Nanobody mutations against a bacterial Hpt domain-containing protein

Target, the Hpt domain-containing protein: MGTTLDEDITAREAQSTDRPVDLAHLARQTMGSRELEREVLHLFLRQTARVMPRFADPSADRVLLAHILLGSARGIGARQVAAAAERLEQVARVNPRAIERELDDLAEAIETTNSFIRTLVAA

Starting nanobody, numbered sequentially along its chain: QVQLQESGGGLVQPGGSLRLSCAASGFTSRIFMMRWYRQAPGEEREFVAFINVRRGRTNYADSVKGRFTISRDNGKNTLYLQMNSLKPEDTAVYFCVAVDTFLRESWGQGTQVTVSS

Folding the sequences together gives this model.
């Protein structure tokens, strides 16, 4: 049983969407200003560092935390983070104590994105 | 709380191979991801690879993709980095990093890799 055409197409699209930040989107949002791009990317790094530890607090509003990260991710074109944050928000609305899988997915997406961002802003 | 010890670094010729190891000890049950970073003299630290230790999913920096393989020991808290087709630009101190779900990091002391003729 070999690779189907649908599987081949999906793999190609995943390769084109593997980049953690949509740089064309970011350029459009910042009107091509490199200074503003760096500022927005640094803000995203700080926001994830500030928000993610708050998920450890059992009294935290996990829907709100996910929503904050969703907005931040959309702002810089971090589509994988946005998708993971949106999923976490949806599950947290139904059962905020059953979010371990979605939180792992979000953390992985953020780590991949932040590692990429650090290469962009290093200098 | 989590202690990391890298080993396996050394001097190797271009085109050679090395396998780095990172042993984790202490309270390791919260670790969901382990990473390798590297830092060349006068440069900032650079992401190399990560592995999600719960799911096995991996990712690599473009500069090492196809040449380096991250893996872990089944049932043990040991992380590996197999480095093949080494180039002089791979020369750096390599750091092992453990990351919990809340993105809190524990860093090892580093191991030197030198690729030179």
């Amino acid at each position: 049983m070999g690779t189907t055409l649908d599987e081949d197409i999906t793999a190609r699209e995943a390769q084109s969407t593997d980049r953690p930040v949509d740089l064309a989107h970011l350029a459009r949002q910042t009107m091509g200003s490199r200074e503003l791009e760096r500022e927005v990317l640094h803000l995203f790094l700080r926001q994830t560092a500030r928000v993610m530890p708050r998920f450890a607090d059992p009294s935290a509003d996990r829907v709100l935390l996910a929503h904050i990260l969703l907005g931040s991710a959309r702002g810089i074109g971090a589509r994988q983070v946005a998708a993971a944050a949106e999923r976490l928000e949806q599950v947290a609305r139904v059962n905020p104590r059953a979010i371990e899988r979605e939180l792992d997915d979000l953390a992985e997406a953020i780590e991949t994105t932040n590692s990429f961002i650090r290469t962009l802003v290093a200098a | 709380q989590v202690q990391l010890q890298e080993s396996g670094g050394g001097l190797v010729q271009p085109g050679g191979s090395l396998r780095l190891s990172c042993a984790a000890s202490g309270f390791t049950s919260r670790i969901f991801m382990m990473r390798w970073y590297r830092q060349a003299p006068g440069e900032e630290r650079e992401f190399v690879a990560f592995i999600n230790v719960r799911r096995g999913r991996t990712n690599y920096a473009d500069s090492v993709k196809g040449r380096f393989t991250i893996s872990r020991d089944n049932g043990k808290n040991t992380l590996y980095l197999q480095m093949n087709s080494l180039k002089p630009e791979d020369t750096a101190v390599y750091f092992c990093v453990a990351v919990d779900t809340f993105l809190r990091e524990s860093w090892g002391q580093g191991t030197q890799v030198t690729v030179s003729s």

All structures and changes in binding described here were computed, and none was confirmed by measurement.

Candidate 1. N52R+T101N changed the binder's CDR2 and CDR3. N52 had hydrogen-bonded to target E108, while T101 had grazed target M52, L103, D104 and A107. The pair was predicted to stabilize the complex and became the current lead. R52 formed a salt bridge with target E108, and N101 remained peripheral. Binder R30 gained salt bridges to target E100 and D104, although some packing was lost elsewhere. Better charge pairing with this acidic helix probably helped, but neither mutation was tested alone.

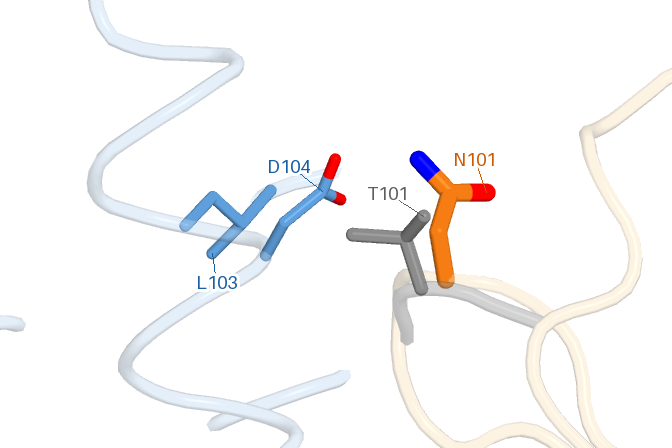
T101N near target L103 and D104, with the old side chain gray, the new one orange and target residues blue. Each close-up shows one of several predicted models, with close polar atoms joined by dashes; the description keeps to bonds found in a majority of the models.

Candidate 2. R54K+R55W+R57H replaced three CDR2 arginines. R54 had paired with target D104 and R57 with target E108, whereas R55 had no stable partner. The combination was predicted to destabilize the complex greatly, and no reliable binding mode emerged. Histidine is mostly uncharged and lysine offers fewer hydrogen bonds than arginine, so weaker pairing with the acids was a plausible cause.

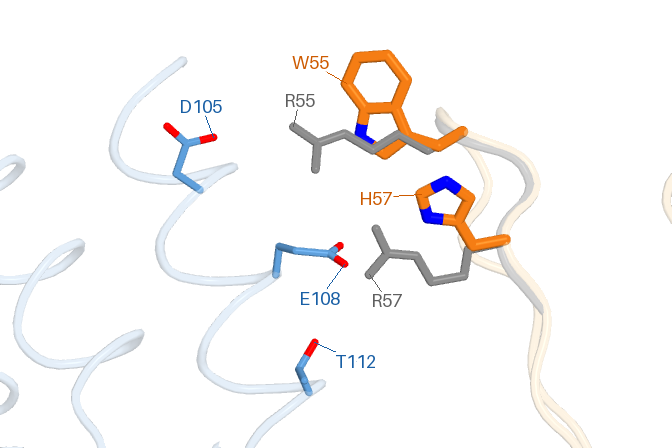
R57H and R55W overlaid on the lead's pose, with target D105, E108 and T112.

Candidate 3. F32Y+L103F enlarged two hydrophobic binder residues. F32 in CDR1 had rested against target A107, E108 and E111, and L103 in CDR3 against target M52, A107, I110 and E111. A large destabilization was predicted, with the nanobody's placement uncertain. Both sat beside the small target A107, where extra bulk may have been hard to accommodate.

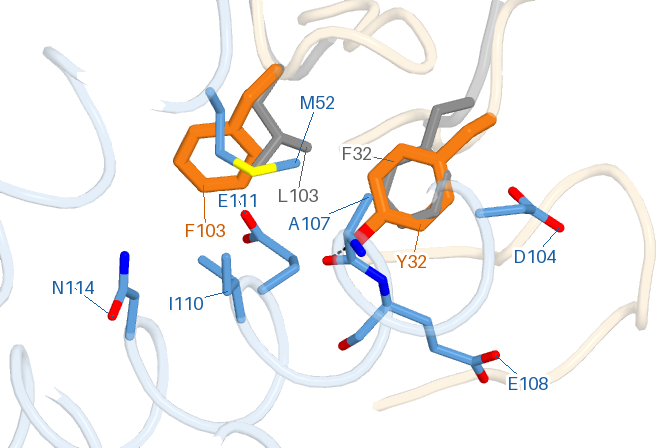
L103F and F32Y with target M52, D104, A107, E108, I110, E111 and N114.

Candidate 4. N101Y+F102L+R104T reworked CDR3. N101 had only skimmed the target, F102 had packed against target F55, A56 and L103, and R104 had leaned on target P53. These mutations were predicted to destabilize the complex severely and gave no trustworthy pose. Leucine may have covered the hydrophobic patch less well than phenylalanine, though either accompanying change could have been responsible.

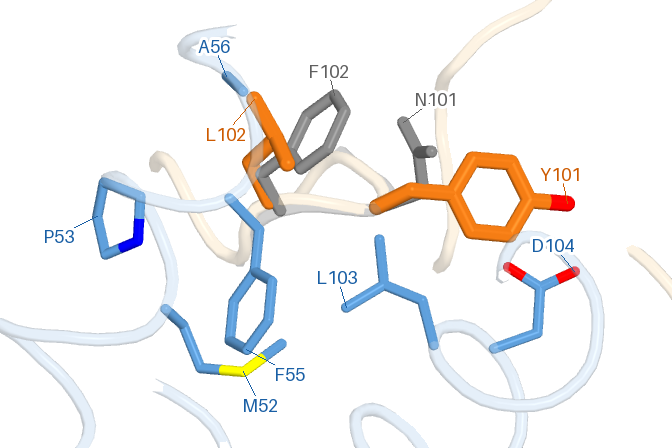
F102L and N101Y overlaid on the lead's pose, with target M52, P53, F55, A56, L103 and D104.

Candidate 5. F32Y+R55S+F102L touched all three binder loops. F32 had lain against target A107, E108 and E111, and F102 against target F55, A56 and L103, while R55 had no lasting contact. The complex was predicted to be far less stable, and its geometry was unresolved. Both aromatic substitutions had appeared in earlier setbacks, which cast suspicion on them without separating their effects.

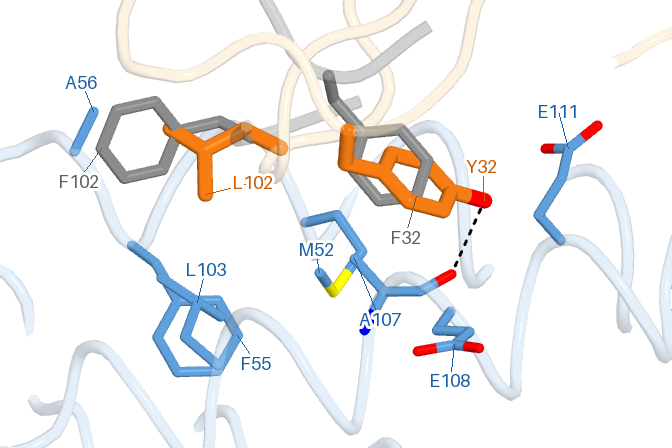
F102L and F32Y with target M52, F55, A56, L103, A107, E108 and E111.

Candidate 6. R35Y+L103H altered CDR1 and CDR3. Binder R35 had paired with target E111 while lying near the like-charged target R118, and binder L103 had packed around target M52, A107 and I110. Strong destabilization was predicted, without a dependable pose. Any relief from charge repulsion was probably outweighed by losing the salt bridge, putting a polar ring on a hydrophobic surface, or both.

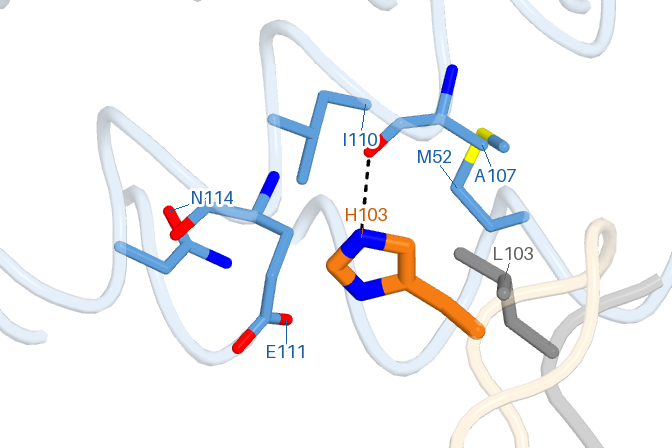
L103H with target M52, A107, I110, E111 and N114.

Candidate 7. R30K+F32Q changed CDR1, where R30 had paired with target E100 and D104 and F32 had covered target A107, E108 and E111. The pair was predicted to destabilize the complex. The nanobody adopted a different pose, with K30 lacking a regular partner and Q32 touching target L36. This suggested that one or both original residues helped hold CDR1 on the acidic helix.

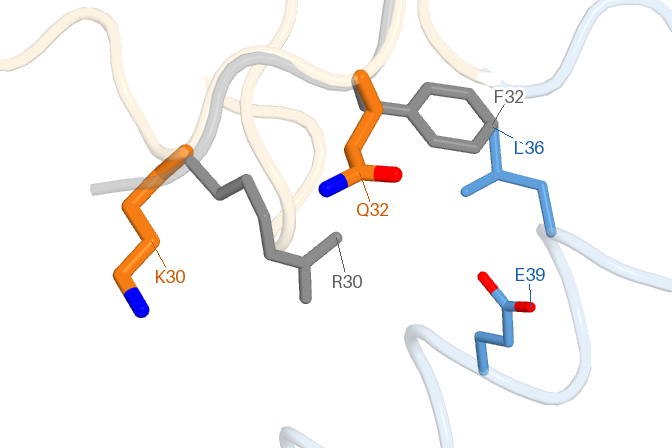
F32Q and R30K near target L36 and E39, with the previous binder overlaid on the new pose.

Candidate 8. F32Y+R104K made two conservative binder substitutions. F32 had contacted target A107, E108 and E111, and R104 had contacted target P53. Modelling predicted a large loss of stability and could not place the nanobody with confidence. Every candidate containing F32Y had now fared badly, hinting that the added hydroxyl fitted poorly, although it was never tested alone.

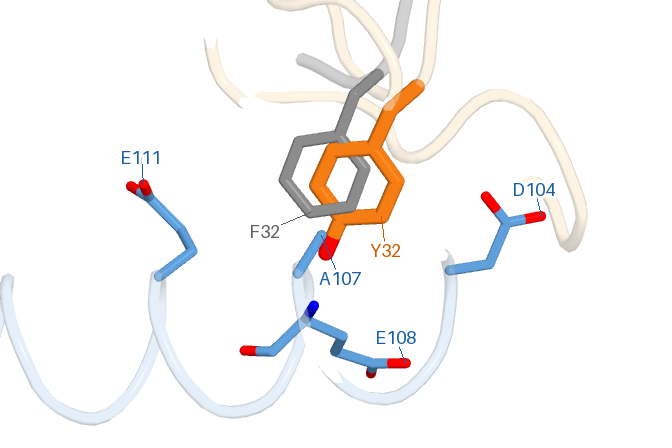
F32Y with target D104, A107, E108 and E111.

Candidate 9. M33L+N101S replaced binder M33, which had packed against target E111, and binder N101, which had lightly brushed target D104 and its neighbors. Together they were predicted to destabilize the complex greatly. L33 kept the packing and S101 hydrogen-bonded to target D104, but binder R30 lost its salt bridge to that aspartate and binder F32 lost contact with target E111. The new bond may have come at their expense, though these shifts hardly explained so large a decline.

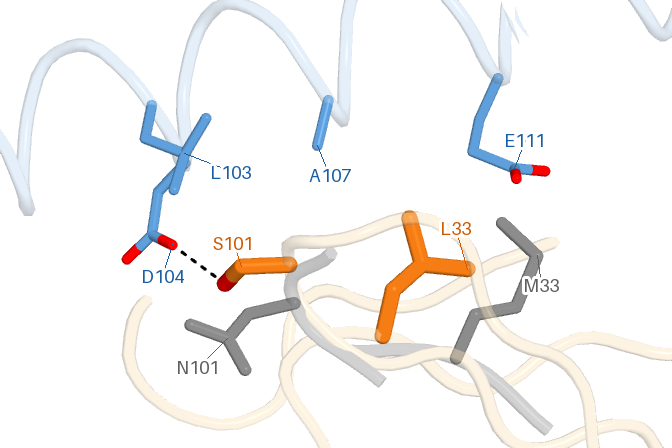
N101S and M33L with target L103, D104, A107 and E111.

Candidate 10. F32D+R55G+N101D made the binder more negative. F32 had packed beside target E108 and E111, R55 had no consistent contact, and N101 had sat loosely by target D104. The predicted result was severe destabilization with no credible pose. Carboxylates facing an already acidic surface were probably repelled, and the aromatic packing was also removed.

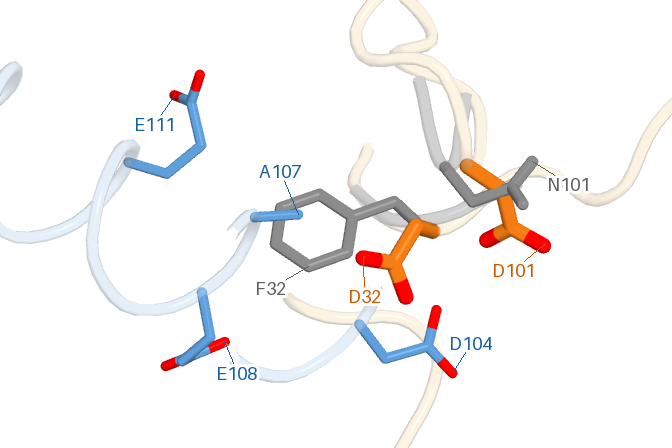
F32D and N101D overlaid on the lead's pose, with target D104, A107, E108 and E111.

Candidate 11. R52K+R104Y replaced the binder arginines that had paired with target E108 and rested on target P53, respectively. This was predicted to destabilize the complex heavily, leaving the binding mode undefined. Lysine preserved the charge at position 52, so either arginine's shape and hydrogen bonding mattered there or the change at 104 was costly.

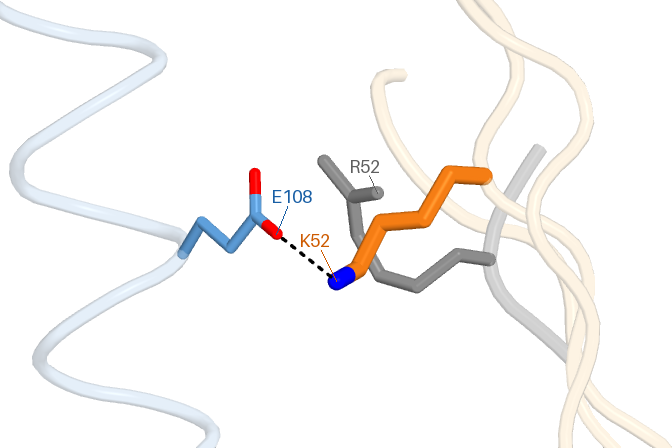
R52K with target E108.

Candidate 12. M33L+V53I+D100P changed one residue in each binder loop. Only M33 had made a steady contact, with target E111. The complex was predicted to be much less stable, and no convincing pose was found. The contacts offered little explanation, though proline could have distorted CDR3, and M33L had featured in an earlier setback.

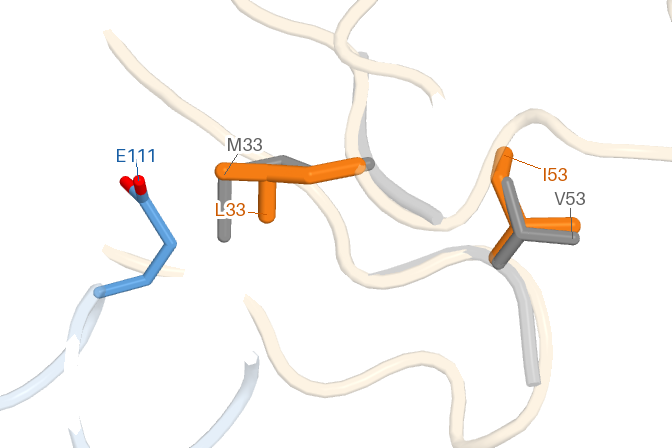
M33L and V53I overlaid on the lead's pose, with target E111.

Candidate 13. I31L+F32I+M33Q rewrote a stretch of CDR1. I31 had no regular partner, F32 had packed on target A107, E108 and E111, and M33 on target E111. The set was predicted to stabilize the complex and became the current lead, retaining N52R+T101N. I32 still covered target A107 and E108, Q33 only grazed target E111, and L31 remained free.

Contacts also shifted elsewhere. Binder R54 gained salt bridges to target D105 and E108, while binder R52 and R57 lost theirs to E108, with R52 bonding to its backbone instead. Binder R104 left target P53. A smaller hydrophobic residue at 32 may have let the loops settle differently, but no single mutation could be credited.

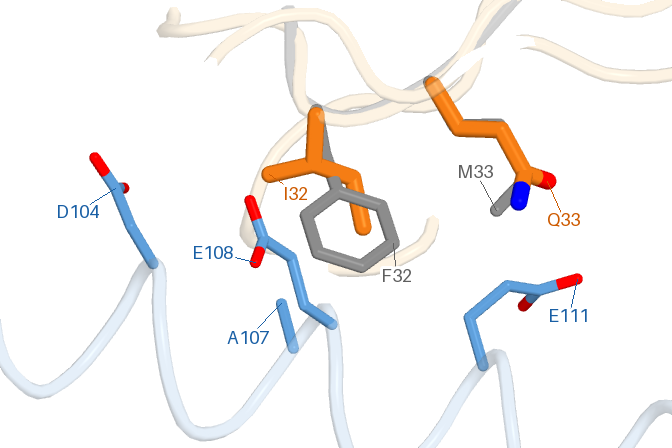
F32I and M33Q with target D104, A107, E108 and E111, the previous binder overlaid on the new pose.

Candidate 14. I32R+R55I exchanged hydrophobic and charged character between two binder positions. I32 had packed on target A107 and E108, and R55 had just reached target E108. A large destabilization was predicted. R32 formed salt bridges with target D104, E108 and E111, and I55 found no stable contact. Binder R30 and R35 lost their pairings with target D104 and E111, and binder R52 traded its backbone bond for a salt bridge to target E108. The new arginine may have competed for acids that were already engaged.

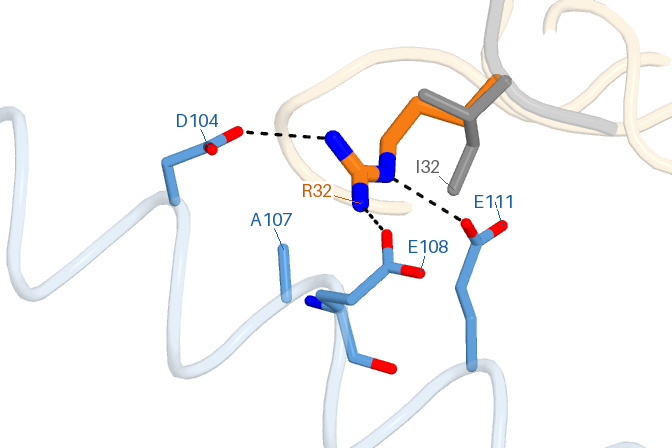
I32R with target D104, A107, E108 and E111, the previous binder overlaid on the new pose.

Candidate 15. R30G+R35G removed two CDR1 side chains. R30 had paired with target E100 and D104, and R35 with target E111, close to target R118. Their removal was predicted to destabilize the complex. Neither glycine held a contact, although binder I32 and R54 picked up target D104. That partial compensation may have limited the cost of the lost salt bridges.

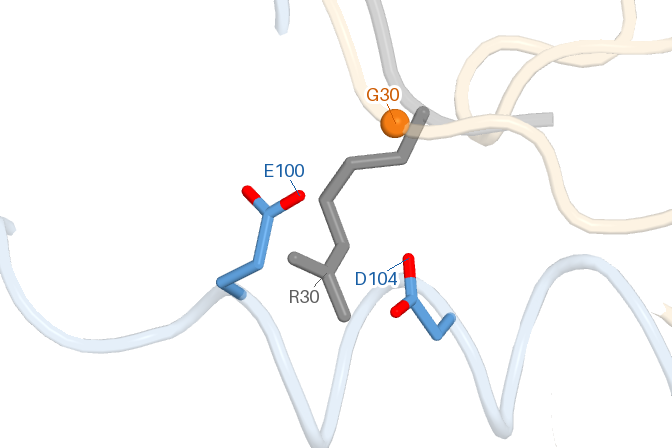
R30G with target E100 and D104.

Candidate 16. R30Y+R52K replaced binder R30, the partner of target E100 and D104, and binder R52, which had packed on target E111 and hydrogen-bonded to target T112 and the E108 backbone. The pair was predicted to destabilize the complex greatly, with no reliable pose. Tyrosine could not supply the charge, and lysine probably could not reproduce arginine's spread of hydrogen bonds.

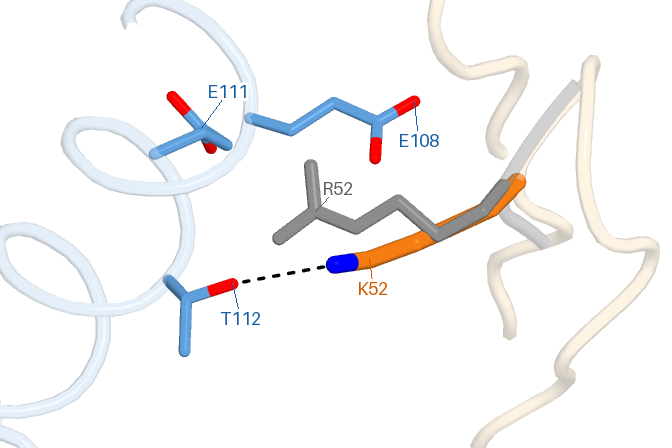
R52K with target E108, E111 and T112.

Candidate 17. R30K+L31I+N101E changed CDR1 and CDR3. R30 had paired with target E100 and D104, L31 had no lasting contact, and N101 had, in the current lead, packed against and hydrogen-bonded to target D104. Predicted stability fell sharply, and the pose was uncertain. Glutamate beside that aspartate was probably repelled, and lysine may again have been a poor substitute at position 30.

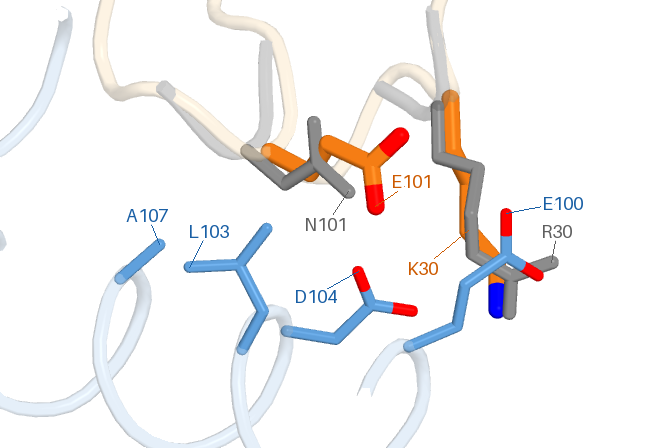
N101E and R30K overlaid on the lead's pose, with target E100, L103, D104 and A107.

Candidate 13 was the best design overall, carrying I31L+F32I+M33Q+N52R+T101N. It was predicted to form a far more stable complex than the starting nanobody, with moderate confidence in the modelled interface.

Final sequence: QVQLQESGGGLVQPGGSLRLSCAASGFTSRLIQMRWYRQAPGEEREFVAFIRVRRGRTNYADSVKGRFTISRDNGKNTLYLQMNSLKPEDTAVYFCVAVDNFLRESWGQGTQVTVSS

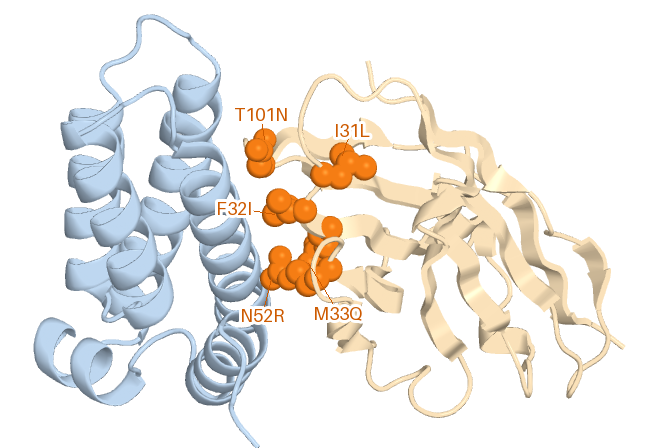
The final complex, with the target pale blue, the binder pale orange and side chains that differ from the start as orange spheres.

The predictions favored a binder that met the target's acidic helix with well-spaced arginines: R30 for target E100 and D104, R54 for target D105 and E108, R35 for target E111, and R52 for target T112 and the E108 backbone. The neighboring hydrophobic surface was served by binder F102 against target F55, A56 and L103, and binder L103 against target M52, A107 and I110. A compact hydrophobic residue at binder position 32 suited target A107, and a neutral asparagine at binder position 101 suited target D104.

The predictions disfavored acidic residues at binder positions 32 and 101, tyrosine, glutamine or an extra arginine at 32, lysine in place of the interface arginines, leucine at 33 or 102, and rings at 103. New salt bridges or hydrogen bonds did not help when existing ones were lost. Because every candidate combined mutations, these preferences for individual positions remained inferences.